# An antibody Fv against a UPF0033 domain protein

A cysteine, followed directly by a proline in a loop, marked the binding site on the UPF0033 domain-containing protein of Magnetovibrio sp. Helices supplied most of the remaining surface, mixing hydrophobic side chains with polar and charged ones. Every structure and outcome described here was predicted, and none was measured.

Target sequence: MEKRLDLRGLSCPIPVLKANKAIRQMSAGDVLVCEVTDPASPGDFQNFCSSTGHQLISCETHDASWVLIIKLSA

Starting Fv: VH: EVQLVESGGGVVQPGGSLRLSCAASGFLLNDSTMHWVRQAPGKGLEWVSVIILIINMEYYADSVKGRFSISRDDSKNSLYLQMNSLRTEDTALYYCAKEEVYLDDDSDTIEFKLDVWGQGTTVTVSS VL: QSVLTQPPSASGTPGQRVTISCSGSSSLIGRKDVNWYQQLPGTAPKLLIYSNDKRASGVPDRFSGSKSGTSASLAISGLQSEDEADYYCAANGKRARWVFGGGTKLTVL

Predicted complex (target, then binder):
Amino acid sequence: MEKRLDLRGLSCPIPVLKANKAIRQMSAGDVLVCEVTDPASPGDFQNFCSSTGHQLISCETHDASWVLIIKLSA
Amino acid sequence: EVQLVESGGGVVQPGGSLRLSCAASGFLLNDSTMHWVRQAPGKGLEWVSVIILIINMEYYADSVKGRFSISRDDSKNSLYLQMNSLRTEDTALYYCAKEEVYLDDDSDTIEFKLDVWGQGTTVTVSS
Amino acid sequence: QSVLTQPPSASGTPGQRVTISCSGSSSLIGRKDVNWYQQLPGTAPKLLIYSNDKRASGVPDRFSGSKSGTSASLAISGLQSEDEADYYCAANGKRARWVFGGGTKLTVL
Repeated sequence: MEKRLDLRGLSCPIPVLKANKAIRQMSAGDVLVCEVTDPASPGDFQNFCSSTGHQLISCETHDASWVLIIKLSA
Repeated sequence: EVQLVESGGGVVQPGGSLRLSCAASGFLLNDSTMHWVRQAPGKGLEWVSVIILIINMEYYADSVKGRFSISRDDSKNSLYLQMNSLRTEDTALYYCAKEEVYLDDDSDTIEFKLDVWGQGTTVTVSS
Repeated sequence: QSVLTQPPSASGTPGQRVTISCSGSSSLIGRKDVNWYQQLPGTAPKLLIYSNDKRASGVPDRFSGSKSGTSASLAISGLQSEDEADYYCAANGKRARWVFGGGTKLTVL
């Protein structure tokens, strides 16, 4: 299952807080796609995934935004 | 009941070090966002530092960056502020505070507040 | 660094209405919510208002907040002697840092 979050315009640490809340309703193997504009968010999500064991699959850069794709682990 | 108790303040000479503690009770620190805020005698509130435990990141006010370090000990449910290279302008009452964040699943509503404060611990830096 | 500007003092007599202003940049007050804190002499700050206009638990109806553009306001109606305190506005800036106003000392005459 894939869930998408529009987190553009939100500042650190809000994007990760919202992503973590969404993950509570998701299962291992599910995919979370996050759109962000805060330049701190790619690093924040990398730290978040490292500490939780979720996999940061990709970080696509667009002008002044990023699309982060996360695969949930068990 | 949620409670924060600061300790470790004292009198120190310029260039000295102190470590402040903030003991939390009634909740676990684990993925909280915690702050240090200080108040010089007769002055206003000044934000000092934050630790955002969910992403394991710390940020500091420019006036203390490179000299202060925030950390935690989960086994003691406590927050710390290591203060090095102290200056007279660091003289203040130091509070720890807990940030509460409300996130609505279905809306843009995001509510931030520092609603739990300790009573503070006094740091005096003088010759 | 971002700054929130408050008048250094305000005064009123019991029963009157007093307002305390807080101004800042568009990136701070214009885009962020404003909180208000009360600090009674010798005590820790206490949250009064969050999200511009919401009262914290246990705060009387006579305290109210508002925001328009780059200016926020705390209003105290039915002023009482126990309202004599310092009042701070605050906003959550980038990277979870808080910015406090310089504080307003309210005197009840």

Binder residues carry the prefix VH or VL, and residues without a prefix belong to the target. Numbering runs sequentially along each chain and follows no antibody scheme.

Two loops dominated the starting interface. In CDR-H2, VH I52 rested on P13, VH I54 on L17, N20 and F48, and VH I55 on V16 and D44. In CDR-H3, VH V101, VH L103, VH I110 and VH F112 together covered I14, L17, K18 and K21, while VH D105 formed a salt bridge with K21. Each round was built on, and compared with, the best design so far, called the working design.

## The heavy-chain loops and the light-chain edge

Round 1 combined VH I54→F with VL R95→I. In silico, the pair lowered affinity sharply. VH I54 had lain against L17, N20 and F48, whereas VL R95, in CDR-L3, had only grazed C12 and A40. The variant could not be placed reliably on the target, so no new contacts were available to explain the loss. The starting Fv remained the working design.

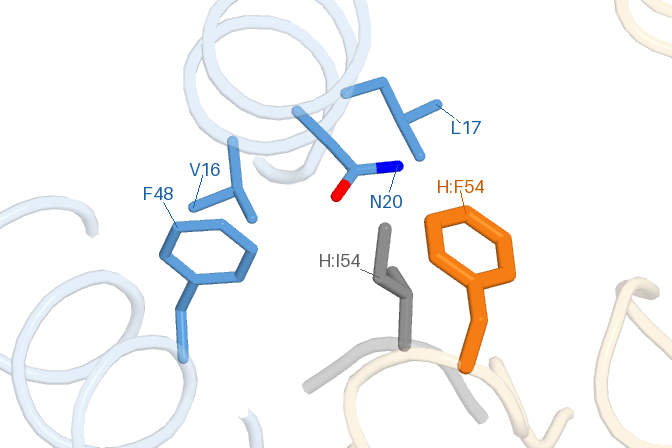
VH I54→F beside target V16, L17, N20 and F48, with the old side chain gray, the new one orange and target residues blue. Here and below, any dashes link polar atoms that lie close in one sampled model; the description keeps to bonds found in a majority of the models.

Round 2 introduced VH I55→V, VH D105→E and VH F112→L, which together seemed unfavorable to predicted binding. The valine kept V16 but exchanged D44 for F48, and the leucine still met I14. The glutamate lay against K21 without preserving the salt bridge, and VH L103 lost its packing on K21 while gaining I14. A looser hold on that lysine may have contributed, and the set was dropped.

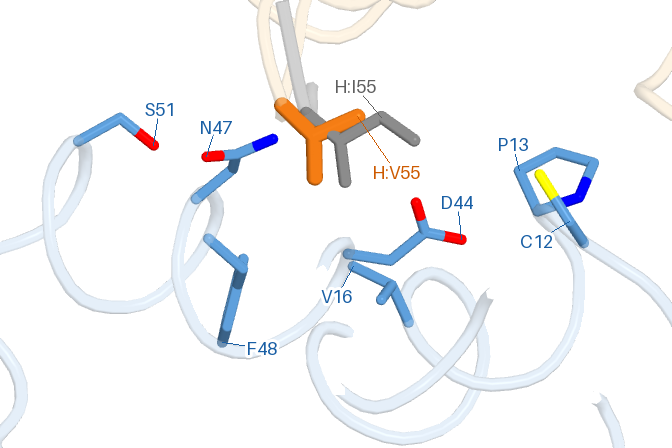
VH I55→V among target residues including V16, D44 and F48.

Round 3 paired VH F112→Y with VL A96→I, and the computed verdict was neutral for binding. Tyrosine met I14 as phenylalanine had, and the isoleucine in CDR-L3 turned a glancing contact with P13 into a fuller one. Elsewhere, VH I54 slipped from N20 and VH L103 no longer packed against K21. Gains and losses may have cancelled, and the working design stood.

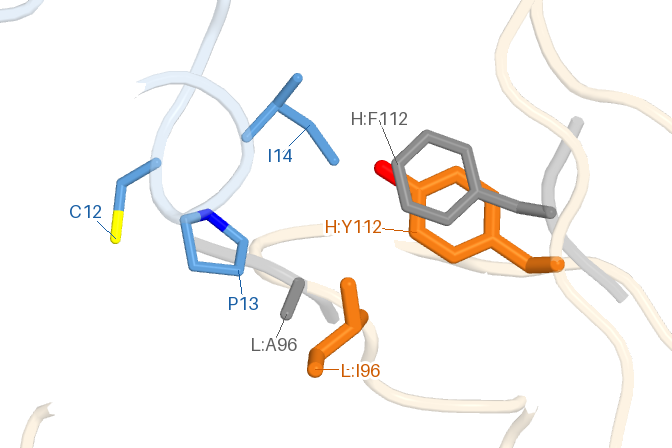
VL A96→I and VH F112→Y with target C12, P13 and I14.

Round 4 brought in VH I55→F, VH D105→W and VL A96→M. In the model, these changes lowered affinity. All three added bulk, and the tryptophan removed the charge that had paired with K21. No dependable arrangement of the complex emerged, so crowding and lost charge pairing remained conjectures. None of the changes was kept.

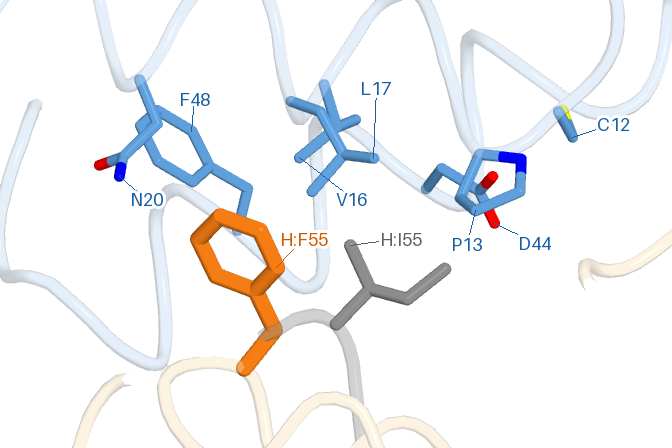
VH I55→F amid target residues including P13, V16, D44 and F48.

## Around F48, L17 and C12

Round 5 made the changes VH I54→L and VH L103→F. Placed in the working design, they appeared favorable to predicted binding. VH L54 gave up L17, kept N20 and F48, and gained a backbone hydrogen bond to S51. VH F103 still covered L17, K18 and K21, although the backbone hydrogen bond to K21 was lost. Nearby, VH D108 gained a salt bridge and a backbone hydrogen bond with K18, and VH I110 replaced VH V101 against L17.

Leucine branches farther from the backbone than isoleucine, which may have let CDR-H2 settle differently, and an aromatic ring can lie along the hydrocarbon stems of lysines. Neither change was tested alone, and both were carried forward.

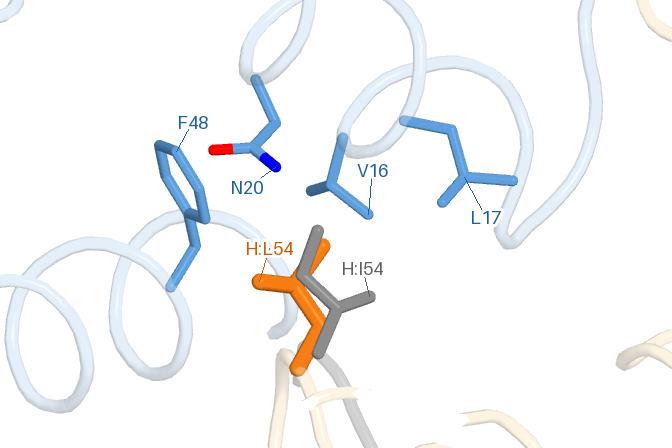
VH I54→L with target V16, L17, N20 and F48.

Round 6 had a single change, VL R95→N, with a neutral verdict for modelled binding. Asparagine brushed C12 just as arginine had, suggesting that this peripheral position contributed little at this stage. The arginine stayed.

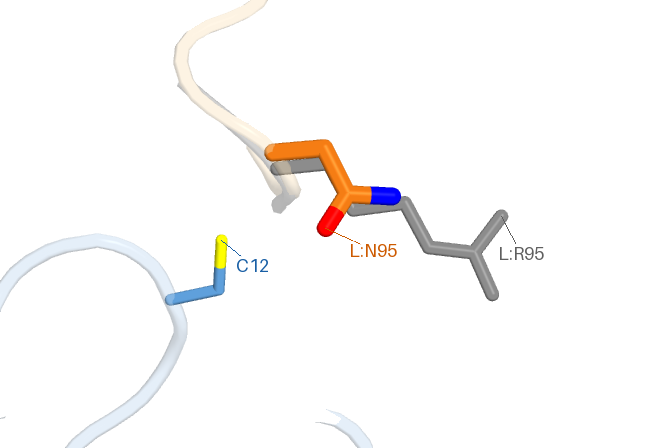
VL R95→N near target C12.

Round 7 tested VH L54→F, which in silico reduced affinity. Leucine had engaged N20 and F48 and made the backbone hydrogen bond to S51, but phenylalanine merely skimmed T52. Contact with D44 also passed from VH I55 to VH M57. The rigid ring probably fitted poorly where the aliphatic chain had sat, a reading consistent with round 1. Leucine was retained.

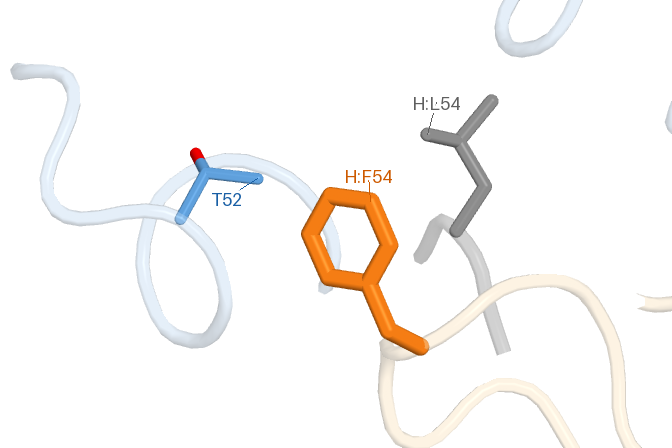
VH L54→F near target T52, with the old binder laid onto the new pose.

## The charged residues D44, K18 and K21

Round 8 placed VH M57→K in the working design, where it seemed to favor predicted binding. The CDR-H2 methionine had made only faint contact with D44 and N47. Lysine, similarly long and flexible but positively charged, formed a salt bridge with D44, and VL R95 gained another with D38. Better charge pairing with this acidic region was the likely benefit, and the lysine was adopted.

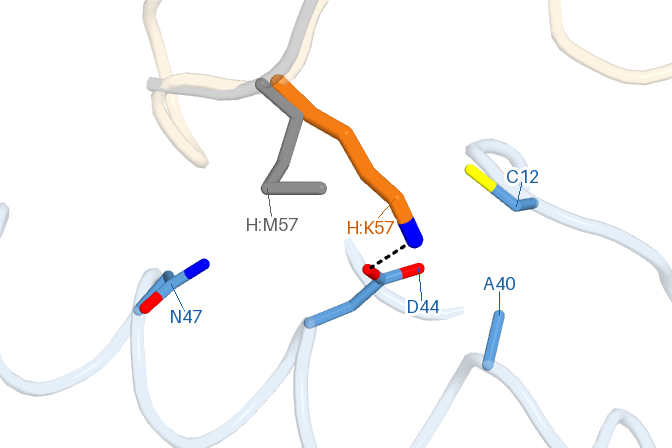
VH M57→K with target C12, A40, D44 and N47.

Round 9 comprised VH N56→Q, VH D108→I and VL A96→I, and the predicted verdict was destabilizing for binding. The glutamine grazed N47, S50 and S51, where asparagine had made no lasting contact, and VL I96 met P13 as alanine had. VH I108 reached L10 but surrendered the salt bridge and backbone hydrogen bond with K18. Although VH S107 picked up a backbone hydrogen bond to K18, the bridge from VL R95 to D38 also disappeared. The lost charge pairs may have outweighed the added packing, and the variant was set aside.

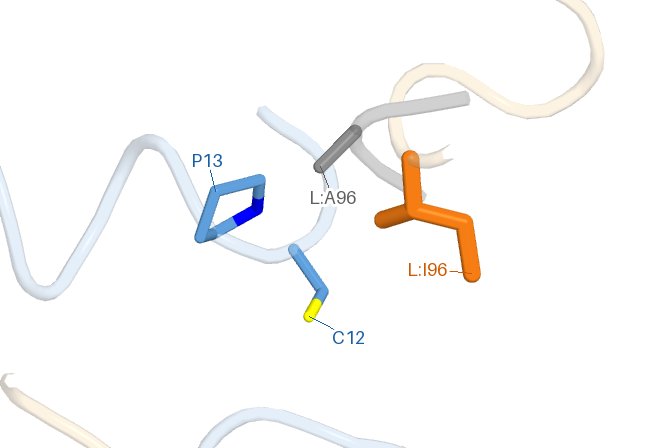
VL A96→I beside target C12 and P13.

Round 10 tried VH F103→V, which was computed to lower affinity. Phenylalanine had covered L17 and K21 in the working design. Valine met K18 and K21 and made a backbone hydrogen bond to K21, but no longer reached L17. The position apparently benefited from a side chain long enough to cover that hydrophobic residue, as both leucine and phenylalanine had. Phenylalanine stayed.

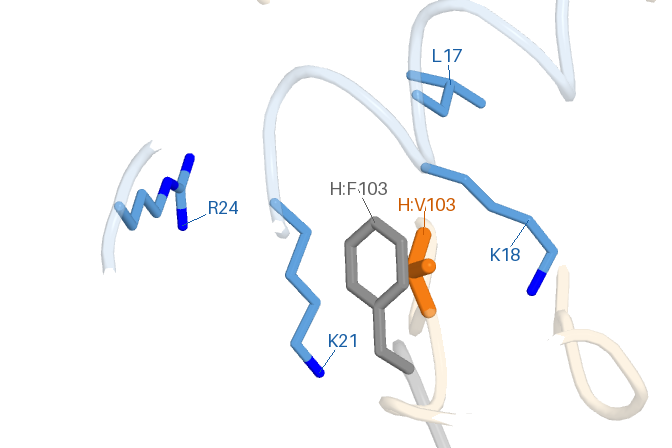
VH F103→V with target L17, K18, K21 and R24.

## The surface around P13 and I14

Round 11 combined VH T33→V, VH F112→Q and VL R95→N, and the set appeared favorable to modelled binding. In CDR-H1, valine lightly touched P13 and L17, where threonine had had no steady partner. Glutamine kept the phenylalanine's contact with I14 but not with L17, and VL N95 gave up both C12 and the salt bridge to D38.

Elsewhere, VH D31 gained a salt bridge with R24, VH L54 reached V16, and VH I55 traded a backbone hydrogen bond to N47 for packing against it. VH D105 lost its bridge to K21, and VH Y59 left C12. Such mixed contacts did not clearly explain the gain or single out its source. All three changes entered the working design.

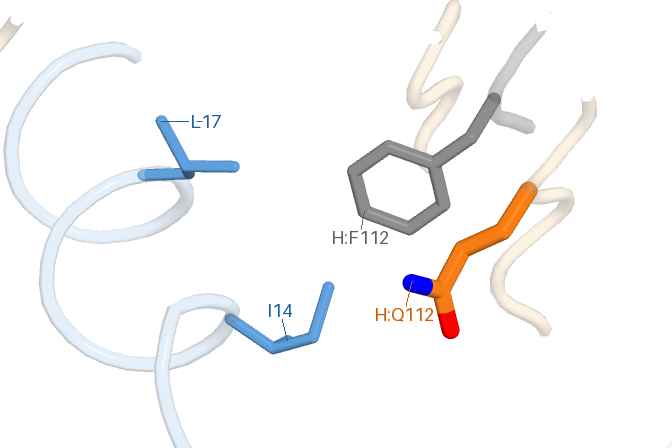
VH F112→Q beside target I14 and L17.

## The helical face around V16, L17 and F48

Round 12 changed only VH I55→N, with a computed verdict of weaker binding. Isoleucine had spanned V16, D44, N47 and F48. Asparagine stayed against N47 and F48, hydrogen-bonded to the backbone of D44 and made a backbone hydrogen bond to N47, but it left V16. Despite added packing by VH K57 and VH Y59, VH L54 lost its bond to S51 and VH F103 lost I14. The new polar bonds probably failed to repay the loss of hydrophobic burial, and isoleucine was kept.

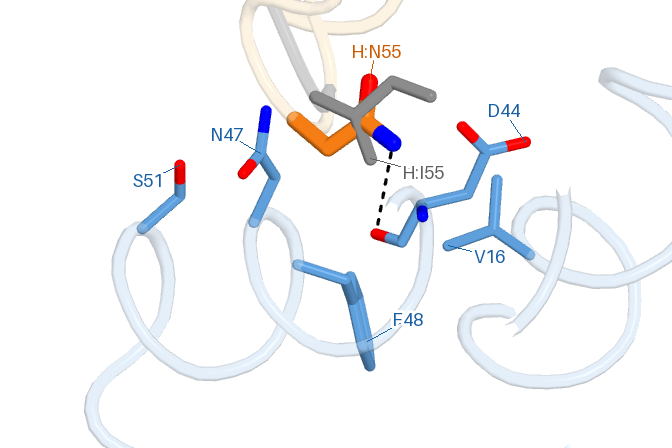
VH I55→N with target V16, D44, N47, F48 and S51.

Round 13 joined VH I55→V to VL A96→V. In silico, affinity fell steeply. VH V55 retained V16, D44 and F48 but lost N47, while VL V96 pressed more closely on C12 and P13, and VH V33 settled against L17. These modest shifts did not account for so large a loss, although valine at VH 55 had also been part of the unfavorable set in round 2. Both changes were discarded.

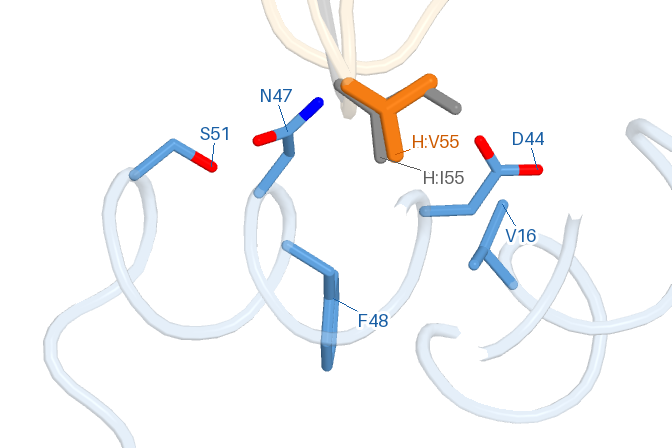
VH I55→V with target V16, D44, N47, F48 and S51.

Round 14 put VH L54→K, VH F103→E and VH I110→M into the working design, where they seemed strongly unfavorable to predicted binding. The lysine kept N20, F48 and the bond to S51 but lost V16 and L17. The glutamate made no lasting contact where phenylalanine had covered I14, L17, K18 and K21. The methionine kept I14 and exchanged L10 for L17 and K18. Putting charges at two hydrophobic positions plausibly cost more than new backbone hydrogen bonds from VH S107 and VH D108 could recover. The working design was unchanged.

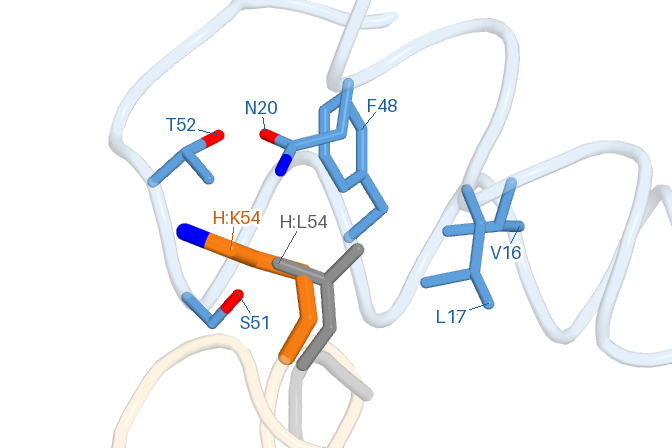
VH L54→K among target residues including V16, L17, N20 and F48.

Round 15 consisted of VH V33→Y, VH I52→Y and VH L54→R, and the modelled verdict was strongly destabilizing for binding. VH Y33 lay against P13 and L17, while VH Y52 met L17 in place of P13. The arginine kept F48 and the bond to S51 and reached T52, but left V16, L17 and N20. VH I110 also lost L10, and VH Q112 lost I14. Three larger side chains may have displaced the loops, and none was carried forward.

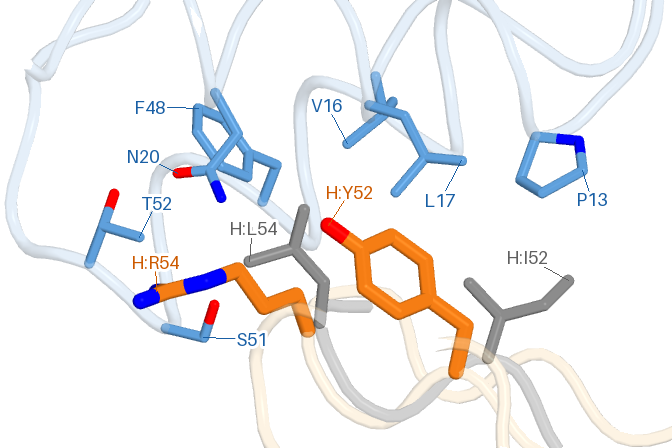
VH L54→R and VH I52→Y among target residues including P13, L17, F48 and T52.

## The whole interface

The best design overall was the one from round 11, which was predicted to bind far better than the starting Fv and had a confidently modelled interface. It carried VH T33→V, VH I54→L, VH M57→K, VH L103→F, VH F112→Q and VL R95→N.

Final Fv: VH: EVQLVESGGGVVQPGGSLRLSCAASGFLLNDSVMHWVRQAPGKGLEWVSVIILLINKEYYADSVKGRFSISRDDSKNSLYLQMNSLRTEDTALYYCAKEEVYFDDDSDTIEQKLDVWGQGTTVTVSS VL: QSVLTQPPSASGTPGQRVTISCSGSSSLIGRKDVNWYQQLPGTAPKLLIYSNDKRASGVPDRFSGSKSGTSASLAISGLQSEDEADYYCAANGKNARWVFGGGTKLTVL

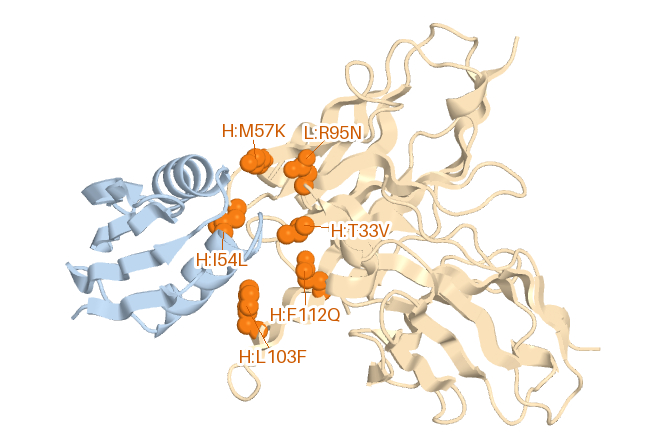
The whole final complex, with the target pale blue, the binder pale orange and side chains that differ from the start as orange spheres.

The predictions favored a hydrophobic center supplied by the heavy chain. In CDR-H2, this meant aliphatic side chains: VH I52 on P13, VH L54 across V16, L17, N20 and F48, and VH I55 across V16, D44, N47 and F48. In CDR-H3, it meant a large nonpolar residue, VH F103, over I14, L17, K18 and K21, supported by VH V101 and VH I110. Complementary charges surrounded this center, with VH K57 facing D44, VH D108 facing K18 and VH D31 facing R24, although only the first was tested in isolation. VH 112 did not need an aromatic ring, nor VL 95 a charge.

Single changes argued against phenylalanine at VH 54, asparagine at VH 55 and valine at VH 103. Combined changes argued, less directly, against charges at VH 54 or VH 103, a smaller or bulkier residue at VH 55, tyrosines at VH 33 and VH 52, and loss of the acid at VH 108. Overall, the models preferred closely fitting nonpolar side chains over V16, L17 and F48, with charges placed around them where the target offered an opposite partner.